User: The target is a DUF4258 domain-containing protein from Rhodospirillales, and the binder is a 75-residue miniprotein. I'd like to know what makes one version of it better than another.
Target sequence: MVDPKIFQRPVDLGRDLLRTDEAERVIRQRAADTKNVEFRLHAFDRMEEREEQEALNTEDALDILRTGFVLAAPEKARNGWKCKVVKNILGNRDAGVVTIILTDSGALRILTVEWEDW
Starting binder sequence: SMSKKEIAEEFLRELEELKERLGYDGPGVKWVPESEDSLKDLEKVVENVIRSSGIPDAKEKFRELLEKHKRKLRQ

Predicted starting complex, target first:
């Protein structure tokens, strides 16, 4: 019999290590409610280097957070876990969102929305 | 009295509400200004919103809103 508390147990963000699958789950859970997604004013600075029709916007960032993958190990930061979520299309890393999983709130702080190199 | 950060937060909240009133039907988002941010950084957000809105009259209304709050930030 599966213990229901195990299915509902939150990821422990206070540990020294956060696995990529744990980060993905937390990010997807938080991003499901747009109120939890907090953009810093510089989040789209890299988009201004491209033509407007190719610029990622806030809707694209939300989609990446909700359906993308964390492939690199999260890095511990002062206020949470710094992660990059990428949208993987047949092995092509078209776009990424750099975010912090905040440890003192239920929010995501969006640092950068960017096109992946190559 | 409100701090510069609180004035910026109020402006950014009003910006999102204005987008909705002007017919932008995408999800609203939360912008969080940092202590190092400047008036130029707020202008960048406005230009991003103008670019993504696609509404012909939006530019003037967004600029009017920004100018209202810029006066508060300069005081």
């Amino acid at each position: 019999m599966v213990d229901p508390k195990i299915f509902q147990r939150p990821v422990d963000l206070g540990r020294d290590l956060l696995r990529t699958d744990e980060a993905e789950r937390v990010i997807r859970q938080r991003a499901a409610d747009t109120k939890n997604v907090e953009f810093r004013l510089h989040a789209f600075d890299r988009m201004e280097e491209r033509e407007e029709q190719e610029a990622l916007n806030t809707e694209d960032a939300l989609d990446i957070l909700r359906t993308g993958f964390v492939l690199a190990a999260p890095e511990k930061a002062r206020n949470g876990w710094k992660c990059k979520v990428v949208k993987n299309i047949l092995g092509n890393r078209d776009a990424g969102v750099v975010t912090i999983i905040l440890t003192d709130s239920g929010a995501l702080r969006i640092l950068t929305v960017e096109w992946e190199d190559w | 009295s409100m701090s510069k950060k609180e004035i910026a937060e109020e402006f950014l909240r009003e910006l999102e509400e204005l987008k909705e009133r002007l017919g932008y039907d995408g999800p609203g988002v939360k912008w969080v200004p940092e202590s190092e941010d400047s008036l130029k950084d707020l202008e960048k957000v406005v230009e991003n919103v103008i670019r993504s809105s696609g509404i012909p009259d939006a530019k003037e209304k967004f600029r009017e809103l920004l100018e209202k709050h810029k006066r508060k930030l300069r005081q």
Where on the target does the binder sit?

Advisor: It sits along the target's strand V37 to R40 and the loop residues L41 and H42, flanked by helix residues F44, D45, E48, T58, E59 and L62. The site is mixed: F39, L41 and F44 are greasy, E38, D45, E48 and E59 are acidic, and R40 and R109 are basic. The binder lays its short strand, K30 to V32, beside F39, and its second helix covers L41 with L42 and V45, while K44 pairs with D45. No laboratory result stands behind any of this: the structures are modelled, and so is every verdict on binding.

User: Take R51 on the binder's second helix, which lies near the target's E48 and A55. What does R51D do?

Advisor: R51D is far less likely to bind, by the model. R51 makes only slight contact in the parent sequence, and with aspartate there the binder no longer has a reliable predicted placement. A likely reason is charge: the mutation puts an acid near the acidic E48. The parent sequence stays as it is.

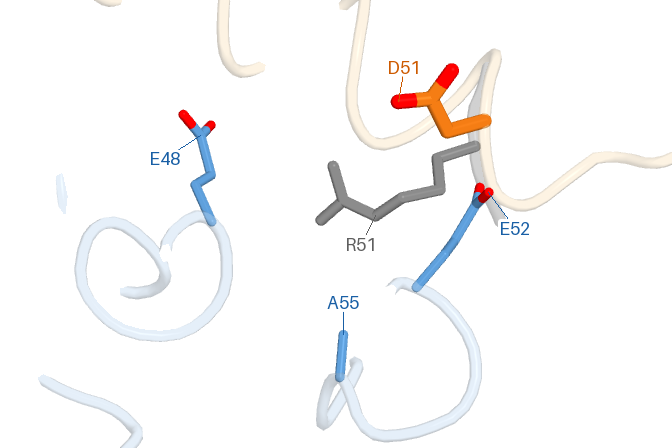
R51D laid onto the earlier design's pose, with the old side chain gray, the new one orange and target residues E48, E52 and A55 blue. Here and below, any dashes link polar atoms that lie close in one sampled model; the text counts only contacts that most of the models share.

User: What about Y24F/L42V? Y24 is in a loop near the target's T58 and E59, and L42 sits on L41.

Advisor: This mutant ranks far lower, and the parent sequence is kept. Again no trustworthy pose comes out, so there are no new contacts to compare. Y24F removes a hydroxyl at the edge of the site, while L42V trims a side chain resting on L41. Either loss could matter, and the pair can't say which does.

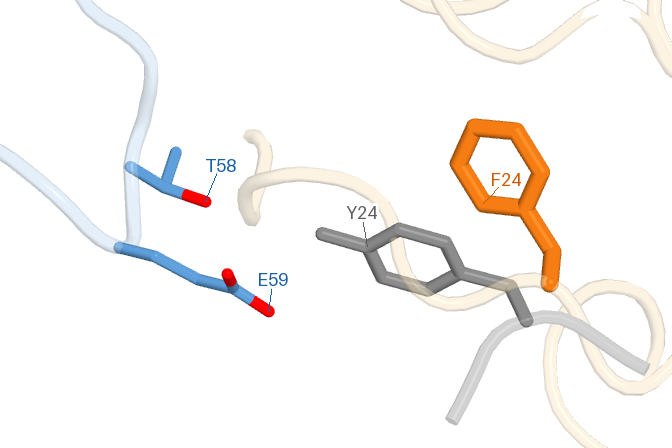
Y24F laid onto the earlier design's pose, near target residues T58 and E59.

User: And L42I, by itself?

Advisor: It is predicted to bind more weakly, a plain drop rather than a collapse, so leucine stays. I42 has only a glancing contact with L41, where L42 packs firmly. Elsewhere K30 loses its salt bridge with E38 and W31 its contact with T58, though V29 gains L62. Isoleucine is as greasy as leucine and the same size, so the shape of the side chain probably matters here.

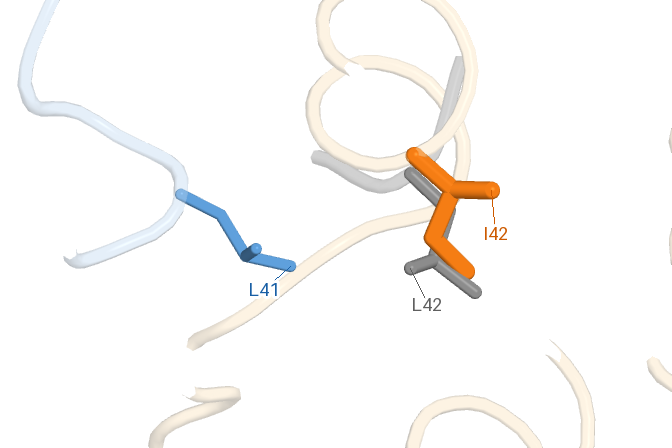
L42I beside target residue L41.

User: V32 is on the binder's strand, against the target's E38 and R109. How does V32R fare?

Advisor: Much worse: the model ranks it far below the parent sequence, which is unchanged. V32 packs on both residues and its backbone pairs with F39, but the mutant has no dependable pose in which to look for those contacts. Arginine could in principle suit E38, yet it also brings a positive charge towards R109, which may be part of the problem.

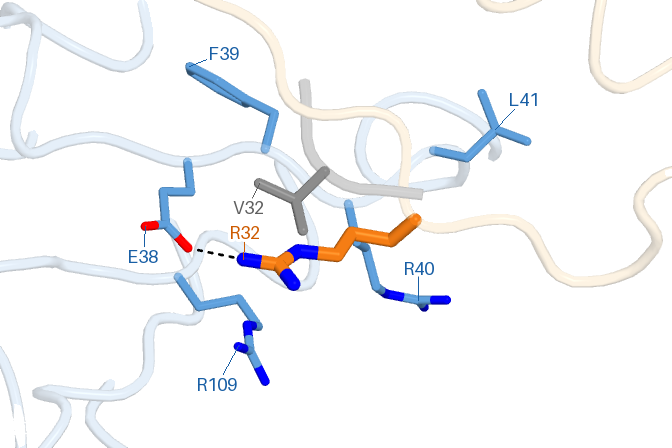
V32R near target residues E38, F39, R40, L41 and R109.

User: Next, K30H/D41Y. K30 forms a salt bridge with the target's E38, and D41 hydrogen-bonds to H42.

Advisor: The double mutant is far less likely to bind, by the model, and isn't carried forward. Its predicted placement is too uncertain to show what replaces those two polar contacts. Histidine is a weaker partner for an acid than lysine, since it is mostly uncharged at neutral pH, and tyrosine gives up the negative charge of D41. The two effects can't be separated.

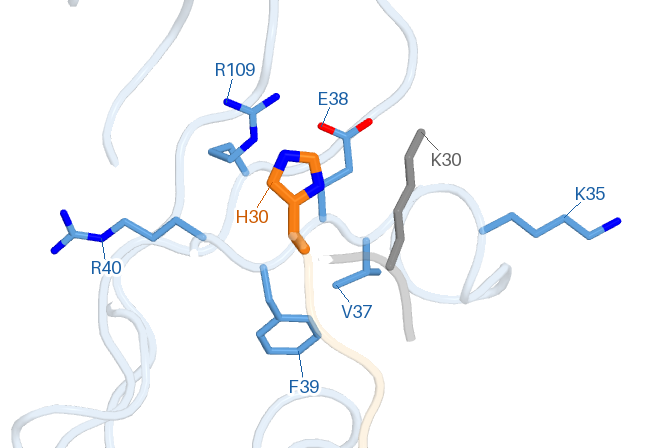
K30H laid onto the earlier design's pose, near target residues K35, V37, E38, F39, R40 and R109.

User: V29 is in the loop just before the strand, touching F39 and T58. What happens with V29E?

Advisor: V29E ranks far lower, leaving the parent sequence as it was. Valine packs on both target residues, whereas the glutamate version has no well-defined pose. Setting a charged side chain against the aromatic F39 probably costs more than it returns.

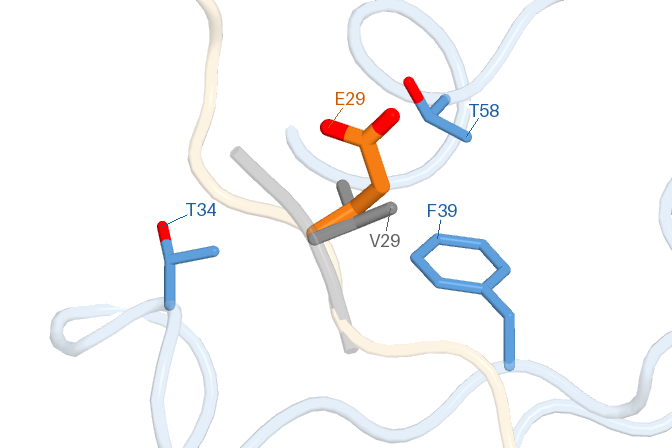
V29E near target residues T34, F39 and T58.

User: P33 follows the strand and rests on the target's L41. What about P33V?

Advisor: P33V is predicted to bind more tightly, by a clear margin, and it joins the parent sequence. The contacts don't readily explain why: V33 has no lasting contact with the target, P27 loses E59 and D41 loses H42. The one gain is W31 packing on R40.

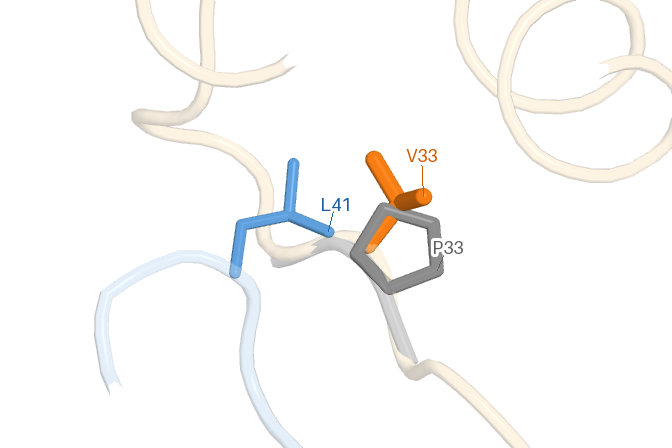
P33V near target residue L41.

User: With V33 in place, consider V45A on the second helix, where V45 also packs on L41.

Advisor: The mutant is less likely to bind, by the model, so V45 stays. A45 still touches L41, but L12 and D41 both lose their packing on that residue, and D41 loses its hydrogen bond to H42. A new salt bridge from K44 to D45 doesn't make up for it. Alanine is smaller, so it probably covers the greasy L41 less well.

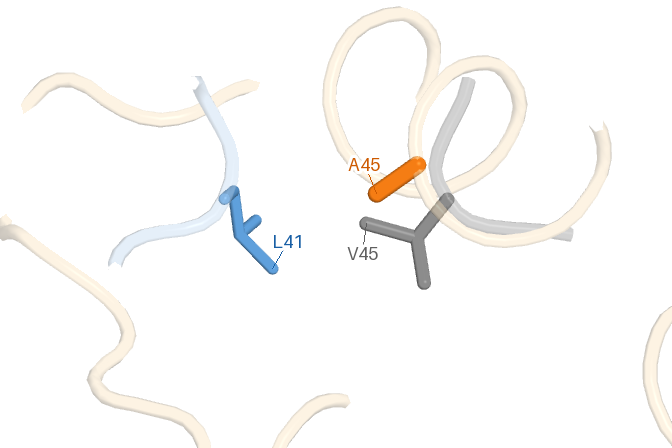
V45A beside target residue L41.

User: Back to position 42, now with a charge: L42K?

Advisor: The ranking falls a long way, and L42 is retained. K42 scarcely meets L41, and W31 loses R40, while V29 picks up L62. A charged side chain is a poor match for a greasy leucine, which is the likely cause.

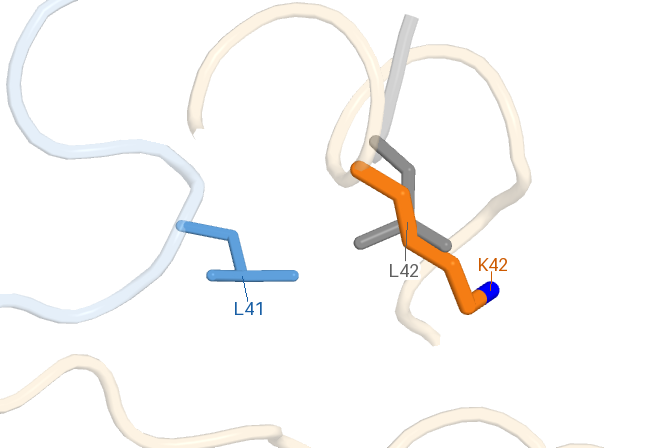
L42K beside target residue L41.

User: How about two changes that keep their charges, R21K/E34D? R21 is on the first helix, away from the target, and E34 is in a loop on R40.

Advisor: It is predicted to bind far more weakly, and neither mutation is kept. Position 21 has no target contact before or after, and D34 still packs on R40. Around them, W31 loses R40 and V45 loses L41, while V29 gains T34 and L62. Aspartate is shorter than glutamate, which might matter beside R40, but the contacts don't settle it and the two changes aren't separated.

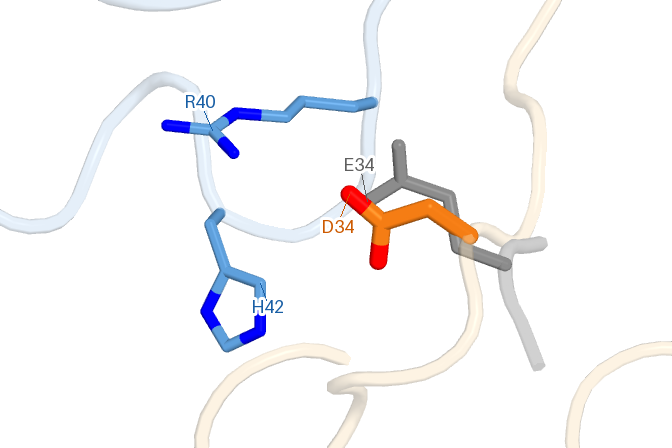
E34D near target residues R40 and H42.

User: G28K/W31Y next. G28 lies close to T34, and W31 is the large aromatic in the middle of the strand.

Advisor: This one is far less likely to bind, by the model, so both original residues remain. W31 packs on F39, R40, L41, F44 and T58; Y31 keeps only F39 and L41. The backbone of K28 gains a hydrogen bond to T34, and P27 gains E59 and L62. The smaller aromatic's lost coverage is a reasonable suspect, though G28K may contribute.

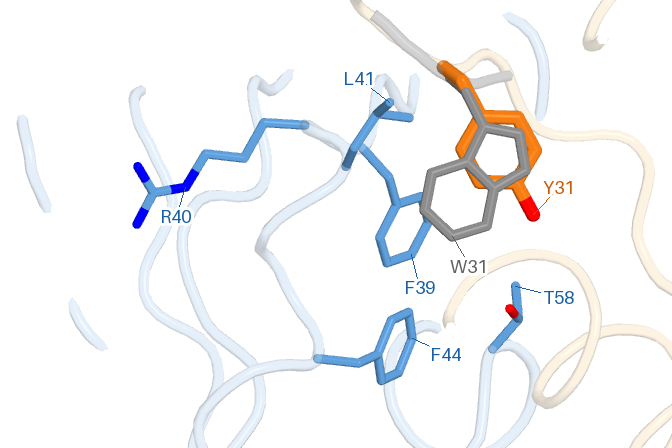
W31Y near target residues F39, R40, L41, F44 and T58.

User: And K30E/V45A, which reverses the charge facing E38 and trims V45 as well?

Advisor: It ranks far lower, and the parent sequence holds. There is no credible pose to read. V45A by itself costs less than this, so K30E probably adds to the damage, as an acid facing the acidic E38 would.

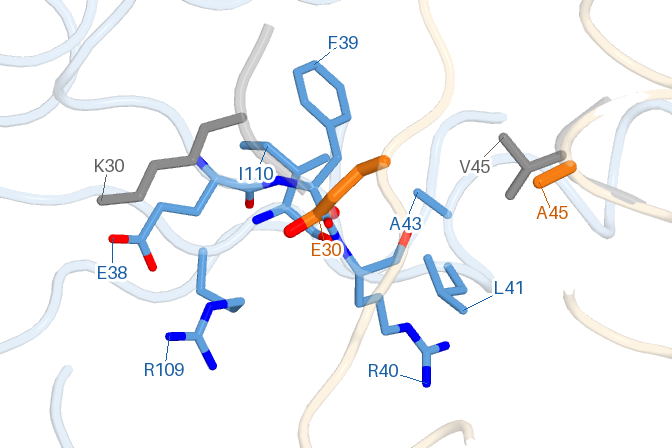
K30E and V45A laid onto the earlier design's pose, near target residues E38, F39, R40, L41, A43, R109 and I110.

User: Now G28E/K40E: one acid in the loop near T34, another on the second helix where K40 touches nothing on the target.

Advisor: The model predicts tighter binding, a clear step up, and both mutations enter the parent sequence. Neither new side chain does much at the interface: E28 only grazes T34, and E40 touches nothing. Elsewhere P27 regains E59, and K44 reaches H42 and pairs with D45, while L12 and V45 let go of L41. Why this helps isn't clear from the contacts, nor is which glutamate matters.

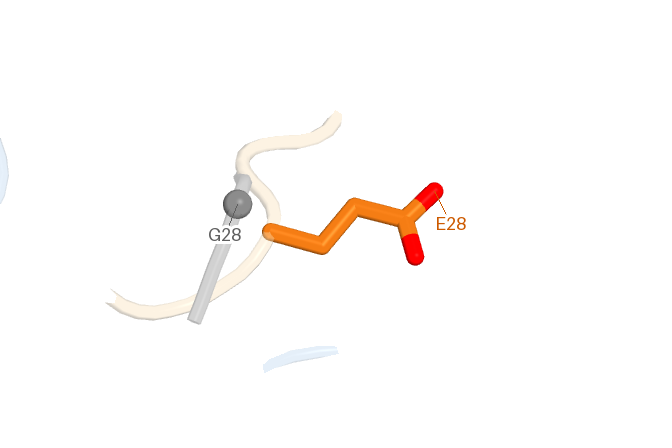
G28E, with no target residue close enough to be drawn.

User: V46L/S53Q changes two binder residues that don't touch the target. Does it matter?

Advisor: It does: the mutant is less likely to bind, by the model, and it isn't adopted. Neither position gains a contact, and the rest of the interface looks the same, so the contacts offer no explanation.

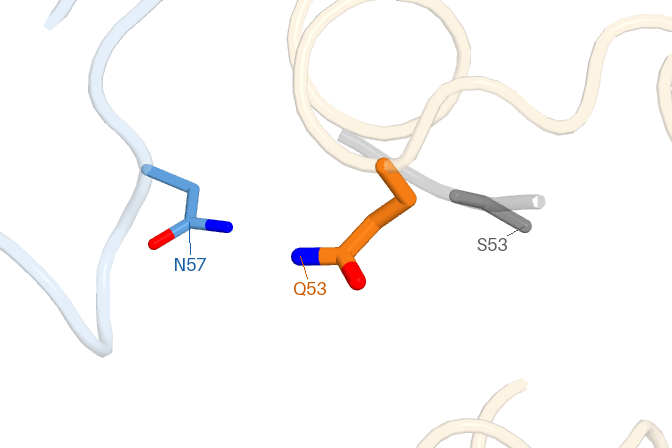
S53Q near target residue N57, with the old binder laid onto the new pose.

User: L39 also makes no target contact. What does L39N do?

Advisor: It is predicted to bind far more weakly, so L39 stays. N39 doesn't touch the target either, but L42 loses L41, K44 loses H42 and S52 loses N57. L39 may help hold the binder's own fold together, a job for which polar asparagine would be less suited.

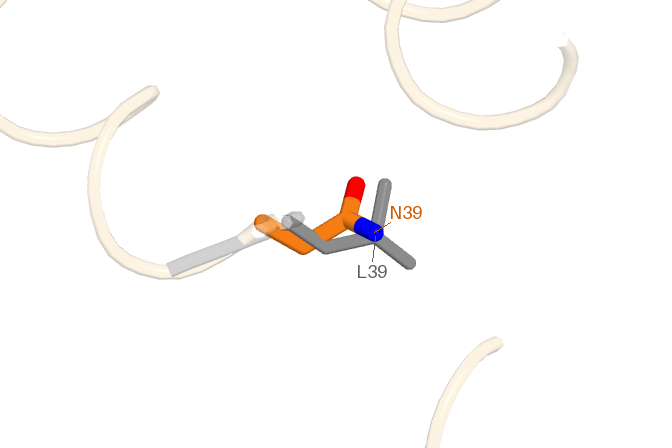
L39N, with no target residue close enough to be drawn.

User: And E34K/K44R? E34 packs on R40, while K44 touches H42 and pairs with D45 and E48.

Advisor: The double mutant ranks far lower, and the parent sequence is unchanged. K34 leaves R40 and sits near R109, positive beside positive. R44 keeps its salt bridge with D45 but loses the one with E48 and its contact with H42. The repulsion at position 34 is a likely contributor, though the pair doesn't isolate it.

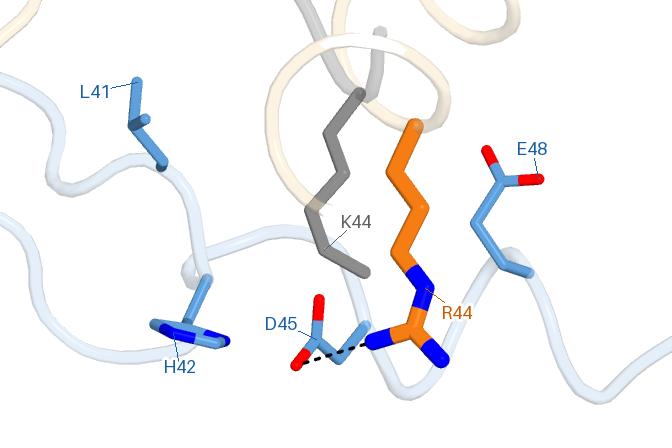
K44R near target residues L41, H42, D45 and E48.

User: So which design is best overall?

Advisor: The one carrying P33V/G28E/K40E, which the model ranks far above the starting sequence.
Final binder sequence: SMSKKEIAEEFLRELEELKERLGYDGPEVKWVVESEDSLEDLEKVVENVIRSSGIPDAKEKFRELLEKHKRKLRQ

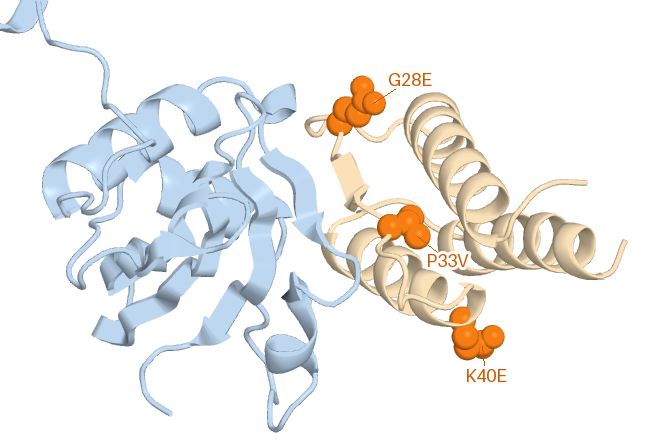
The whole final complex, with the target pale blue, the binder pale orange and the side chains that differ from the start shown as orange spheres.

User: What does this target want from a binder?

Advisor: The predictions favor a greasy strand edge flanked by well-placed charges. On the strand, W31 covers F39, L41, F44 and T58, and a large aromatic seems to suit it, though tyrosine is tried only alongside G28K. V29 and V32 favor small, greasy side chains; a charge at either is heavily penalized. L42 should stay leucine: isoleucine costs something, lysine a great deal, and valine fails in company with Y24F. V45 favors more bulk than alanine.

Charge should oppose the target's. A lysine at 30 suits E38, and one at 44 suits D45 and E48, while R51 is best not made acidic. E34 sits well on R40. The evidence at 30, 34 and 44 comes only from paired mutations, so it is less certain.

Residues away from the interface count too. L39N is costly without touching the target, while P33V and the G28E/K40E pair help for reasons the contacts don't show. What to avoid, then, is charge on the greasy patch, acids facing E38 or E48, a base near R109, and the assumption that a position without contacts is free to change.